Editing a minibinder against an LprI domain protein from Sphingomonas panacis

The target was the lysozyme inhibitor LprI N-terminal domain-containing protein, possibly a single domain of it: MIMASAILFADTPVIAAQIDDEAAFKQALECRAYTDFGKSLLSKFPNMLRIITKQNFYWTRRSEDLGQKFHLPPEAVWMNSLVIELKSERADSVLASCLSASSKEAFR

The starting binder had 80 residues: MSKKEVILFARLVIALFRSLEDIAEESGNEELAEEIREDAEKYKELFEKYKENGGSKKDKRALMMHAFNTMVFIESKLFN

Co-folded model of the target and the binder:
Amino acid sequence: MIMASAILFADTPVIAAQIDDEAAFKQALECRAYTDFGKSLLSKFPNMLRIITKQNFYWTRRSEDLGQKFHLPPEAVWMNSLVIELKSERADSVLASCLSASSKEAFR
Amino acid sequence: MSKKEVILFARLVIALFRSLEDIAEESGNEELAEEIREDAEKYKELFEKYKENGGSKKDKRALMMHAFNTMVFIESKLFN
Repeated sequence: MIMASAILFADTPVIAAQIDDEAAFKQALECRAYTDFGKSLLSKFPNMLRIITKQNFYWTRRSEDLGQKFHLPPEAVWMNSLVIELKSERADSVLASCLSASSKEAFR
Repeated sequence: MSKKEVILFARLVIALFRSLEDIAEESGNEELAEEIREDAEKYKELFEKYKENGGSKKDKRALMMHAFNTMVFIESKLFN
């Protein structure tokens, strides 16, 4: 028995989902930028470099998927803005979330 | 390395140490988890001093040296 029809009609939260997807896209770009910077910092520590590289790959894929899925601006535009305009208090919260969210994937 | 880049580096290091502490704890190595936590707390103190002193070269070197020594320690203990 196929239940796909009921799922196809559940588009009511489209506006809320788009707002959440833009926030997720921004998070993915921030986490990509931080983990990419982390690769240069950990270059002499092969096991930690492997971990941060997997985390960077996760956030790179997620940012690309979200950008394509929701037709958002290219990553390059967002990345330049994020790198230049980081704010200390918000950056701390975002970075902690980045590494917490992806660390289990890196060690699986 | 600019002051902005040092701040980003230190925040990445702090978050990384927290993640590695969790990994050590989940693996049942609570002694290593405590050692990582202690080193991370010392690093946070150095980071606050760096910020309080306006990003001096002396405090920057202390931040970089502690991060390097702690990463060497964790690499040897957690991945061997």

All structures and binding effects described here came from computation, not experiment.

The site was largely helical and hydrophobic. The binder's first helix lay across target Phe37, Leu41, Leu42, Leu95 and Leu99, reaching Asp92 near one end and Phe107 near the other. Its third helix met the target stretch from Phe45 to Met48. Each design was made from, and compared with, the best one so far, called the template.

1. F68Y with V72F, both in the third helix, left the ranking about the same. Binder Tyr68 rested on target Phe45 as the phenylalanine had. Phe72 gave up the valine's contact with that ring and only grazed target Asn47, so the added bulk apparently found little to hold. Neither edit was kept.

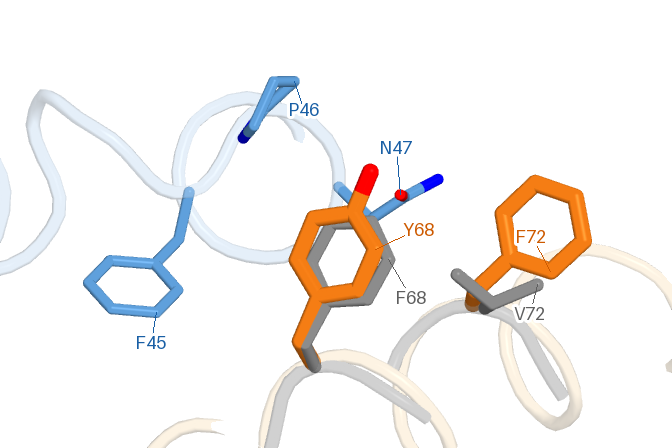
F68Y and V72F near target Phe45, Pro46 and Asn47, with the old binder laid onto the new pose, old side chains gray, new ones orange and target residues blue. The close-ups each come from a single predicted structure, whose polar contacts are dashed; the discussion ignores those that don't recur across predictions.

2. R11E, in the first helix, gave a poorer predicted binder. Binder Arg11 had formed a salt bridge with target Asp92 and a hydrogen bond to the backbone of target Ser88. With glutamate, the binder could not be placed reliably. Facing an aspartate with another negative charge probably turned attraction into repulsion, and the template kept its arginine.

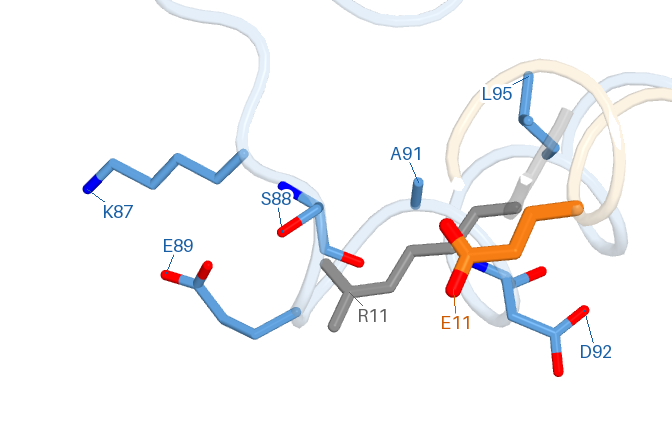
R11E near target Ser88, Glu89 and Asp92.

3. L8Y, early in the first helix, was predicted to be harmless but no improvement. The tyrosine touched target Phe37 and Leu86, just as leucine had. Nearby, binder Arg11 lost its salt bridge but gained a hydrogen bond to the backbone of target Lys87. The ring reached no new partner, and Leu8 stayed.

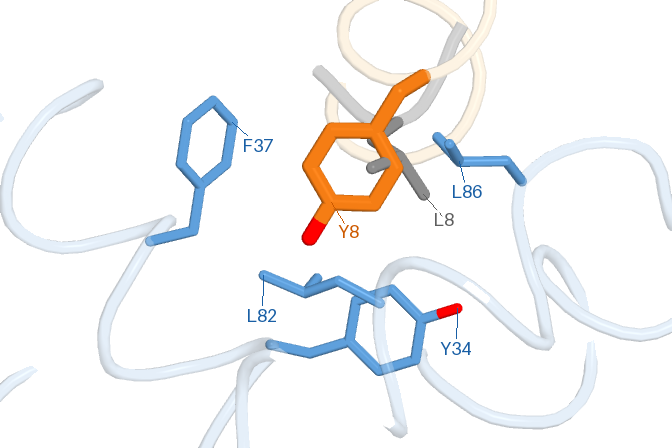
L8Y near target Phe37 and Leu86.

4. L12Q ranked level with the template. In the first helix, binder Leu12 had nestled against target Gly38, Leu41 and Leu95, whereas glutamine met only Phe37. A polar substitution might be expected to cost something in such oily surroundings, so perhaps leucine had been contributing little. The edit was not adopted.

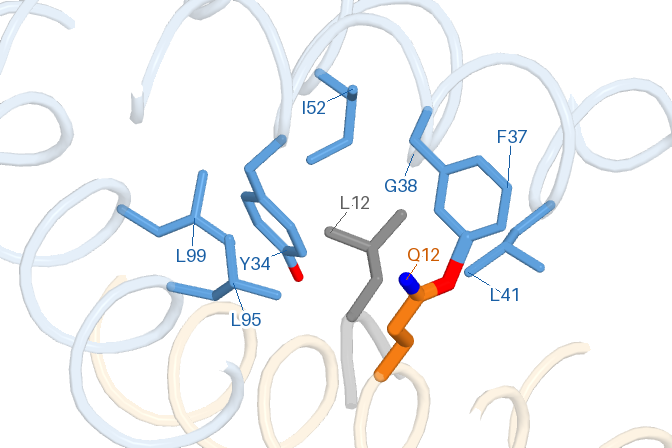
L12Q near target Phe37, Gly38, Leu41 and Leu95.

5. The calculation disfavored E75P. From the third helix, binder Glu75 had leaned on target Phe45 and hydrogen-bonded to Asn47 and the backbone of Met48. The proline design had no dependable pose and was dropped. Proline cannot make those bonds and also disrupts helices, and this design alone could not separate the two effects.

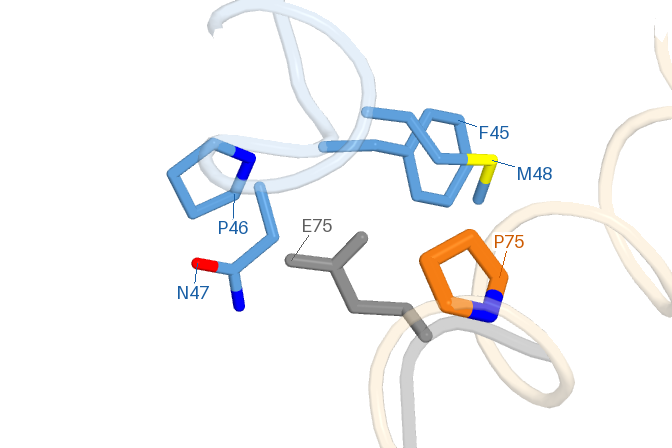
E75P laid onto the earlier design's pose, near target Phe45, Asn47 and Met48.

6. L20F ranked higher. In the first helix, binder Leu20 had reached only target Met48, while phenylalanine also reached Leu42 and Ile51. The broad ring probably filled a hydrophobic hollow that leucine had left partly empty. This design became the template.

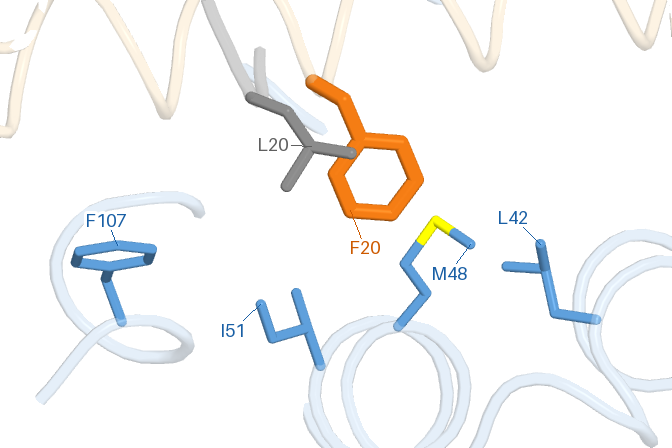
L20F near target Leu42, Met48 and Ile51.

7. S19N and F68E together made a better predicted binder. In the first helix, Asn19 touched target Leu99 as serine had. In the third, Glu68 exchanged the ring's contact with target Phe45 for a salt bridge to target Lys44. The charge pair was a plausible benefit, but this comparison could not divide the credit. Both edits were carried forward.

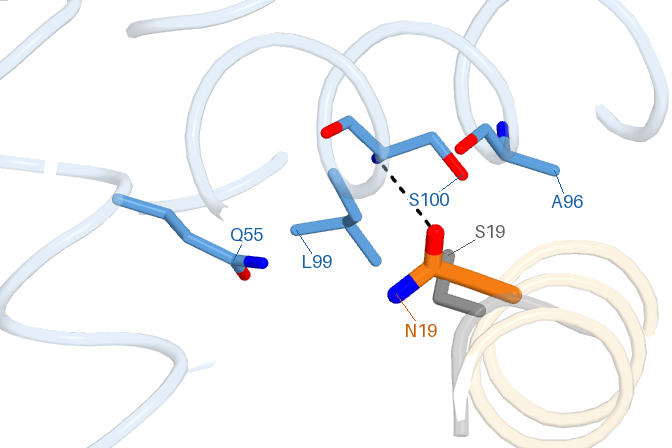
S19N near target Gln55, Ala96 and Leu99.

8. The calculation favored L12Y with A15V, both in the first helix. Binder Leu12, by now touching target Tyr34 and Phe37, gave way to a tyrosine that also covered Gly38, Leu41 and Leu95 and hydrogen-bonded to the backbone of Tyr34 and Gly38. Ala15 had met target Tyr34 and Leu95, whereas Val15 met Asp92, Leu95 and Ala96. Fuller packing and an anchored hydroxyl may both have helped, and the pair entered the template.

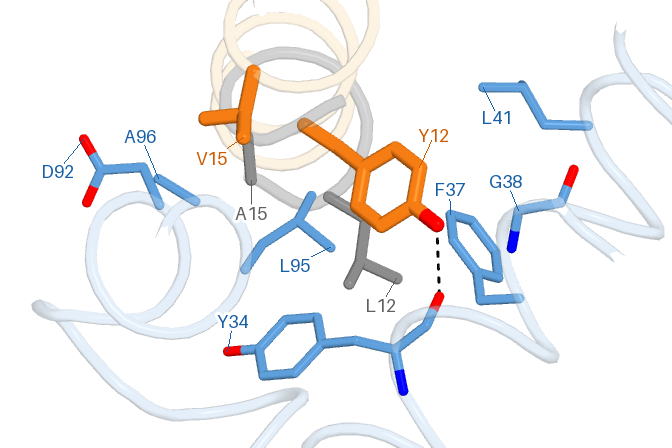
L12Y and A15V near target Tyr34, Gly38, Asp92 and Leu95.

9. Y12I with V13W ranked far lower. Isoleucine removed the ring and hydroxyl that binder Tyr12 had set against target Tyr34 and Gly38. Tryptophan added bulk next door, where Val13 had made no lasting contact with the target. No trustworthy pose emerged, so either edit could have been responsible, and both were discarded.

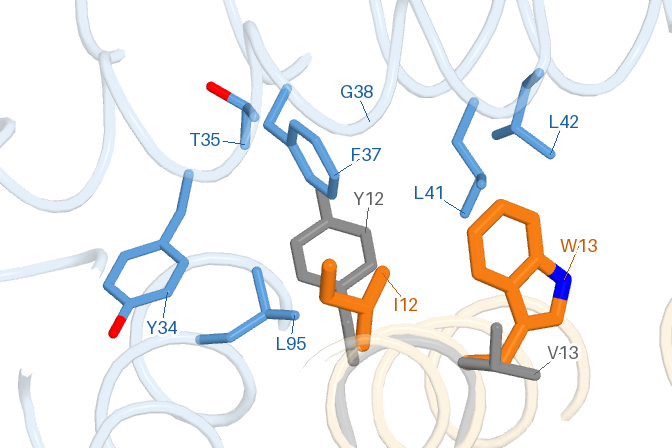
Y12I and V13W laid onto the earlier design's pose, near target Tyr34, Gly38 and Leu41.

10. I23L was predicted to be harmful. Late in the first helix, binder Ile23 had touched target Ile51, Ala106 and Phe107, but leucine retained only Phe107. Binder Phe20 also lost target Leu42 and Ile51, and binder Asn19 lost a hydrogen bond it had by then formed with target Gln55. The two isomers differ in where they branch, so shape probably mattered here. Isoleucine stayed.

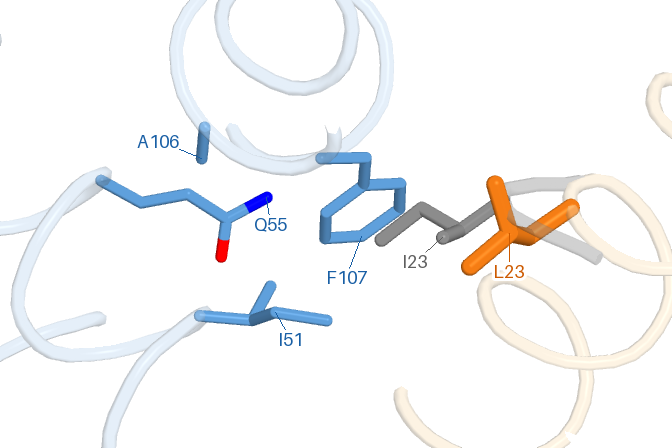
I23L near target Ile51, Ala106 and Phe107.

11. V13W alone produced a much poorer predicted binder. Unlike valine, the tryptophan reached target Met48 and Ile51, but the binder sat in a different pose. The large ring probably could not fit within the original arrangement, so its new contacts came at the expense of the overall fit. It was rejected, and it could have accounted for the result of design 9 without Y12I.

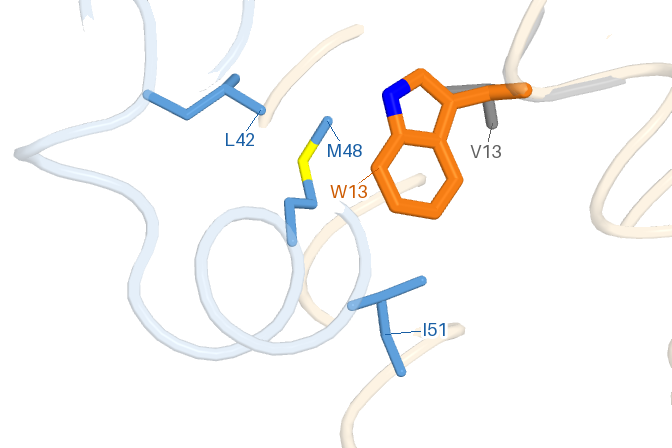
V13W near target Leu42, Met48 and Ile51, with the old binder laid onto the new pose.

12. N19S, a return to the starting residue, was strongly disfavored by the calculation. Serine still touched target Leu99 but lacked the asparagine's hydrogen bond to target Gln55, presumably being too short. Binder Phe20 and Ser27 also lost target Leu42 and Phe107, respectively. This showed that Asn19 mattered on its own in this template, and it was retained.

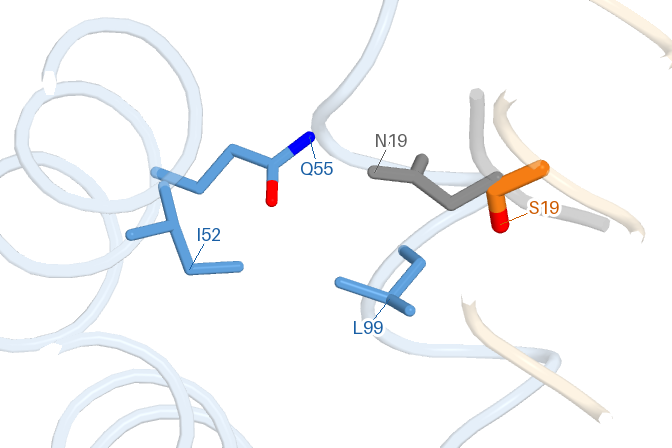
N19S near target Ile52, Gln55 and Leu99.

13. N19A ranked lower. Alanine likewise kept target Leu99 and lost the bond to Gln55, again suggesting that the amide was useful. It cost less than serine, perhaps because alanine suits a helix better and left the other contacts intact. Asn19 remained.

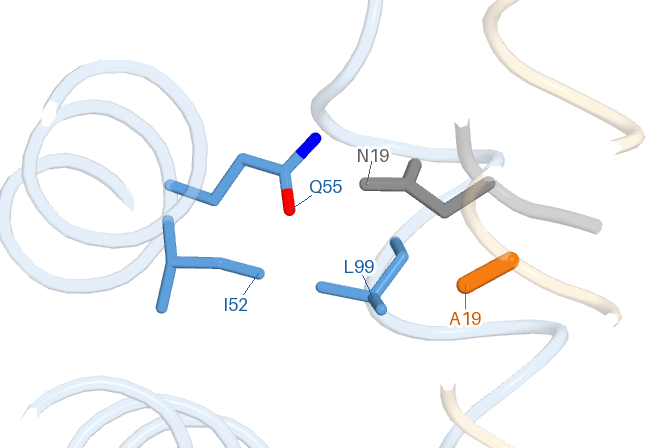
N19A near target Ile52, Gln55 and Leu99.

14. F9Y with V72A made no appreciable difference to predicted binding. In the first helix, Tyr9 lay against target Leu41 as phenylalanine had. In the third, Ala72 only brushed target Phe45, on which valine had rested. Together with design 1, this suggested that binder position 72 tolerated a range of sizes. The template was unchanged.

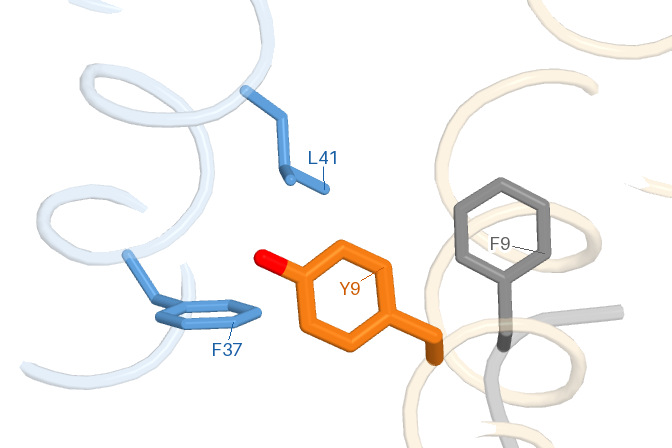
F9Y near target Phe37 and Leu41.

15. E75G was predicted to be harmless. Glycine gave up the glutamate's packing against target Phe45 and Pro46 and its hydrogen bonds to the backbone of Asn47 and Met48. Binder Asn19 even lost its bond to target Gln55, though new contacts, such as binder Phe79 with target Phe107, may have compensated. Since the side chain was dispensable here, the proline in design 5 had more likely distorted the helix. With nothing gained, Glu75 stayed.

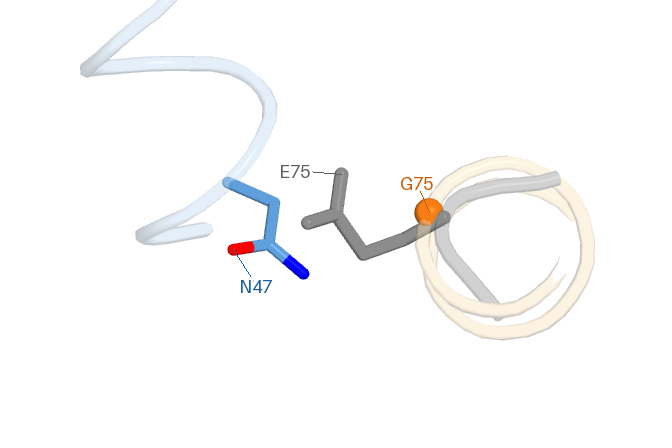
E75G near target Asn47, with the old binder laid onto the new pose.

16. L16Y yielded a better predicted binder. Midway along the first helix, binder Leu16 had touched only target Leu42. Tyrosine instead lay among target Gly38, Leu41, Ile52, Leu95 and Leu99, and took over the hydrogen bonds to the backbone of Tyr34 and Gly38. Binder Tyr12 now bonded to the backbone of target Leu86. The pocket seemed to suit a long ring with a polar tip, and this design became the template.

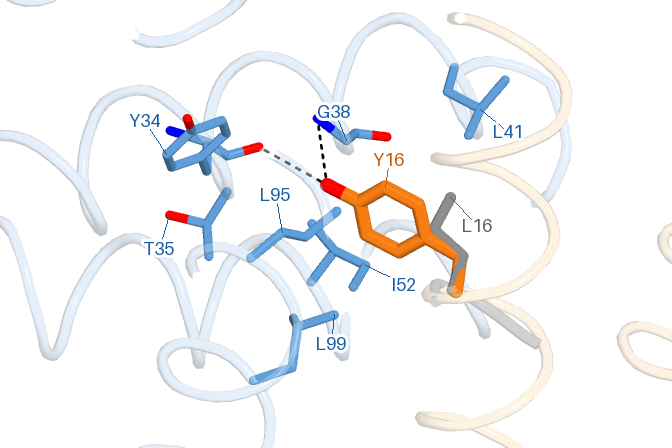
L16Y near target Tyr34, Gly38, Ile52, Leu95 and Leu99.

17. F9I with A67G was predicted to be very harmful. Ile9 kept the phenylalanine's contact with target Leu41 and added Leu42. In the third helix, Ala67 had made no lasting target contact, and Gly67 scarcely reached target Met48. The pose shifted, and binder Tyr16 lost its hydrogen bonds to the target backbone. Losing the ring or loosening the helix with glycine could each have moved the binder. Neither edit was kept.

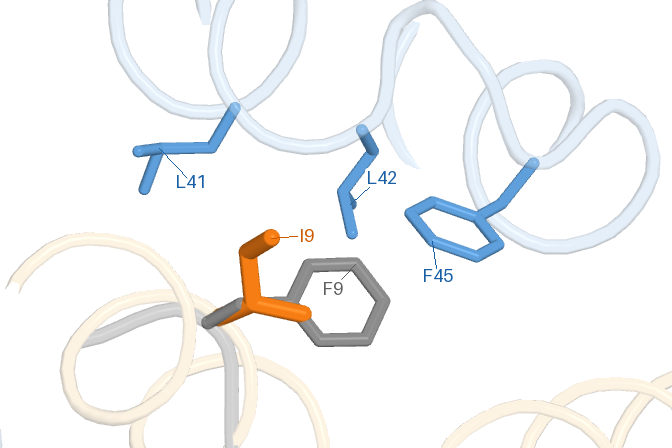
F9I near target Leu41, Leu42 and Phe45, with the old binder laid onto the new pose.

18. S27R with M71A ranked about the same as the template. Late in the first helix, Arg27 only skimmed target Phe107, which serine had touched. In the third, Met71 had spanned target Leu41, Leu42, Phe45 and Met48, while alanine kept just Met48. The pose shifted and binder Phe9 picked up target Leu42 and Phe45, possibly making up for the missing methionine. The edits were not carried forward.

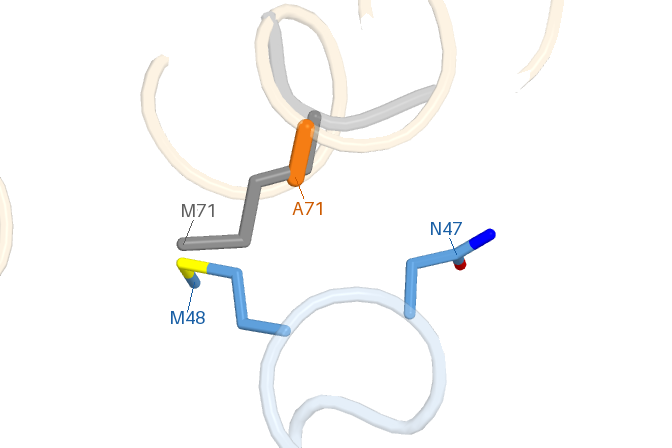
M71A near target Asn47 and Met48, with the old binder laid onto the new pose.

Design 16 was the best overall, ranking far higher than the start with a confidently predicted interface. It carried L12Y, A15V, L16Y, S19N, L20F and F68E: MSKKEVILFARYVIVYFRNFEDIAEESGNEELAEEIREDAEKYKELFEKYKENGGSKKDKRALMMHAENTMVFIESKLFN

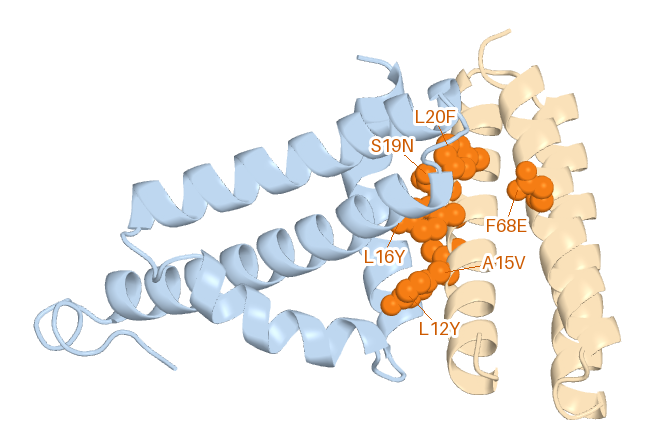
The final complex, with the target pale blue, the binder pale orange and side chains that differ from the start shown as orange spheres.

The predictions favored a binder whose first helix filled the target's hydrophobic surface with well-placed rings. Tyr16 reached between target Leu41, Ile52 and Leu95 to bond with the backbone of Tyr34 and Gly38, while Phe20 covered target Leu42, Met48, Ile51 and Ile52. Tyr12 and Val15, favored as a pair, extended the packing around target Leu95, and beta-branched Ile23 suited target Ala106 and Phe107.

Among polar side chains, the calculation preferred a positive charge at binder position 11, facing target Asp92, and an amide at position 19, facing target Gln55. Glu68 paired with target Lys44, though its contribution was never isolated. Binder positions 8, 27, 71 and 72 appeared more forgiving, and position 75 accepted glycine.

The predictions argued against a negative charge at binder position 11, tryptophan at 13, serine or alanine at 19, leucine at 23, proline at 75, and the combination of Ile9 and Gly67. Extra bulk was favored where it filled a hollow in the target while leaving the binder seated in place.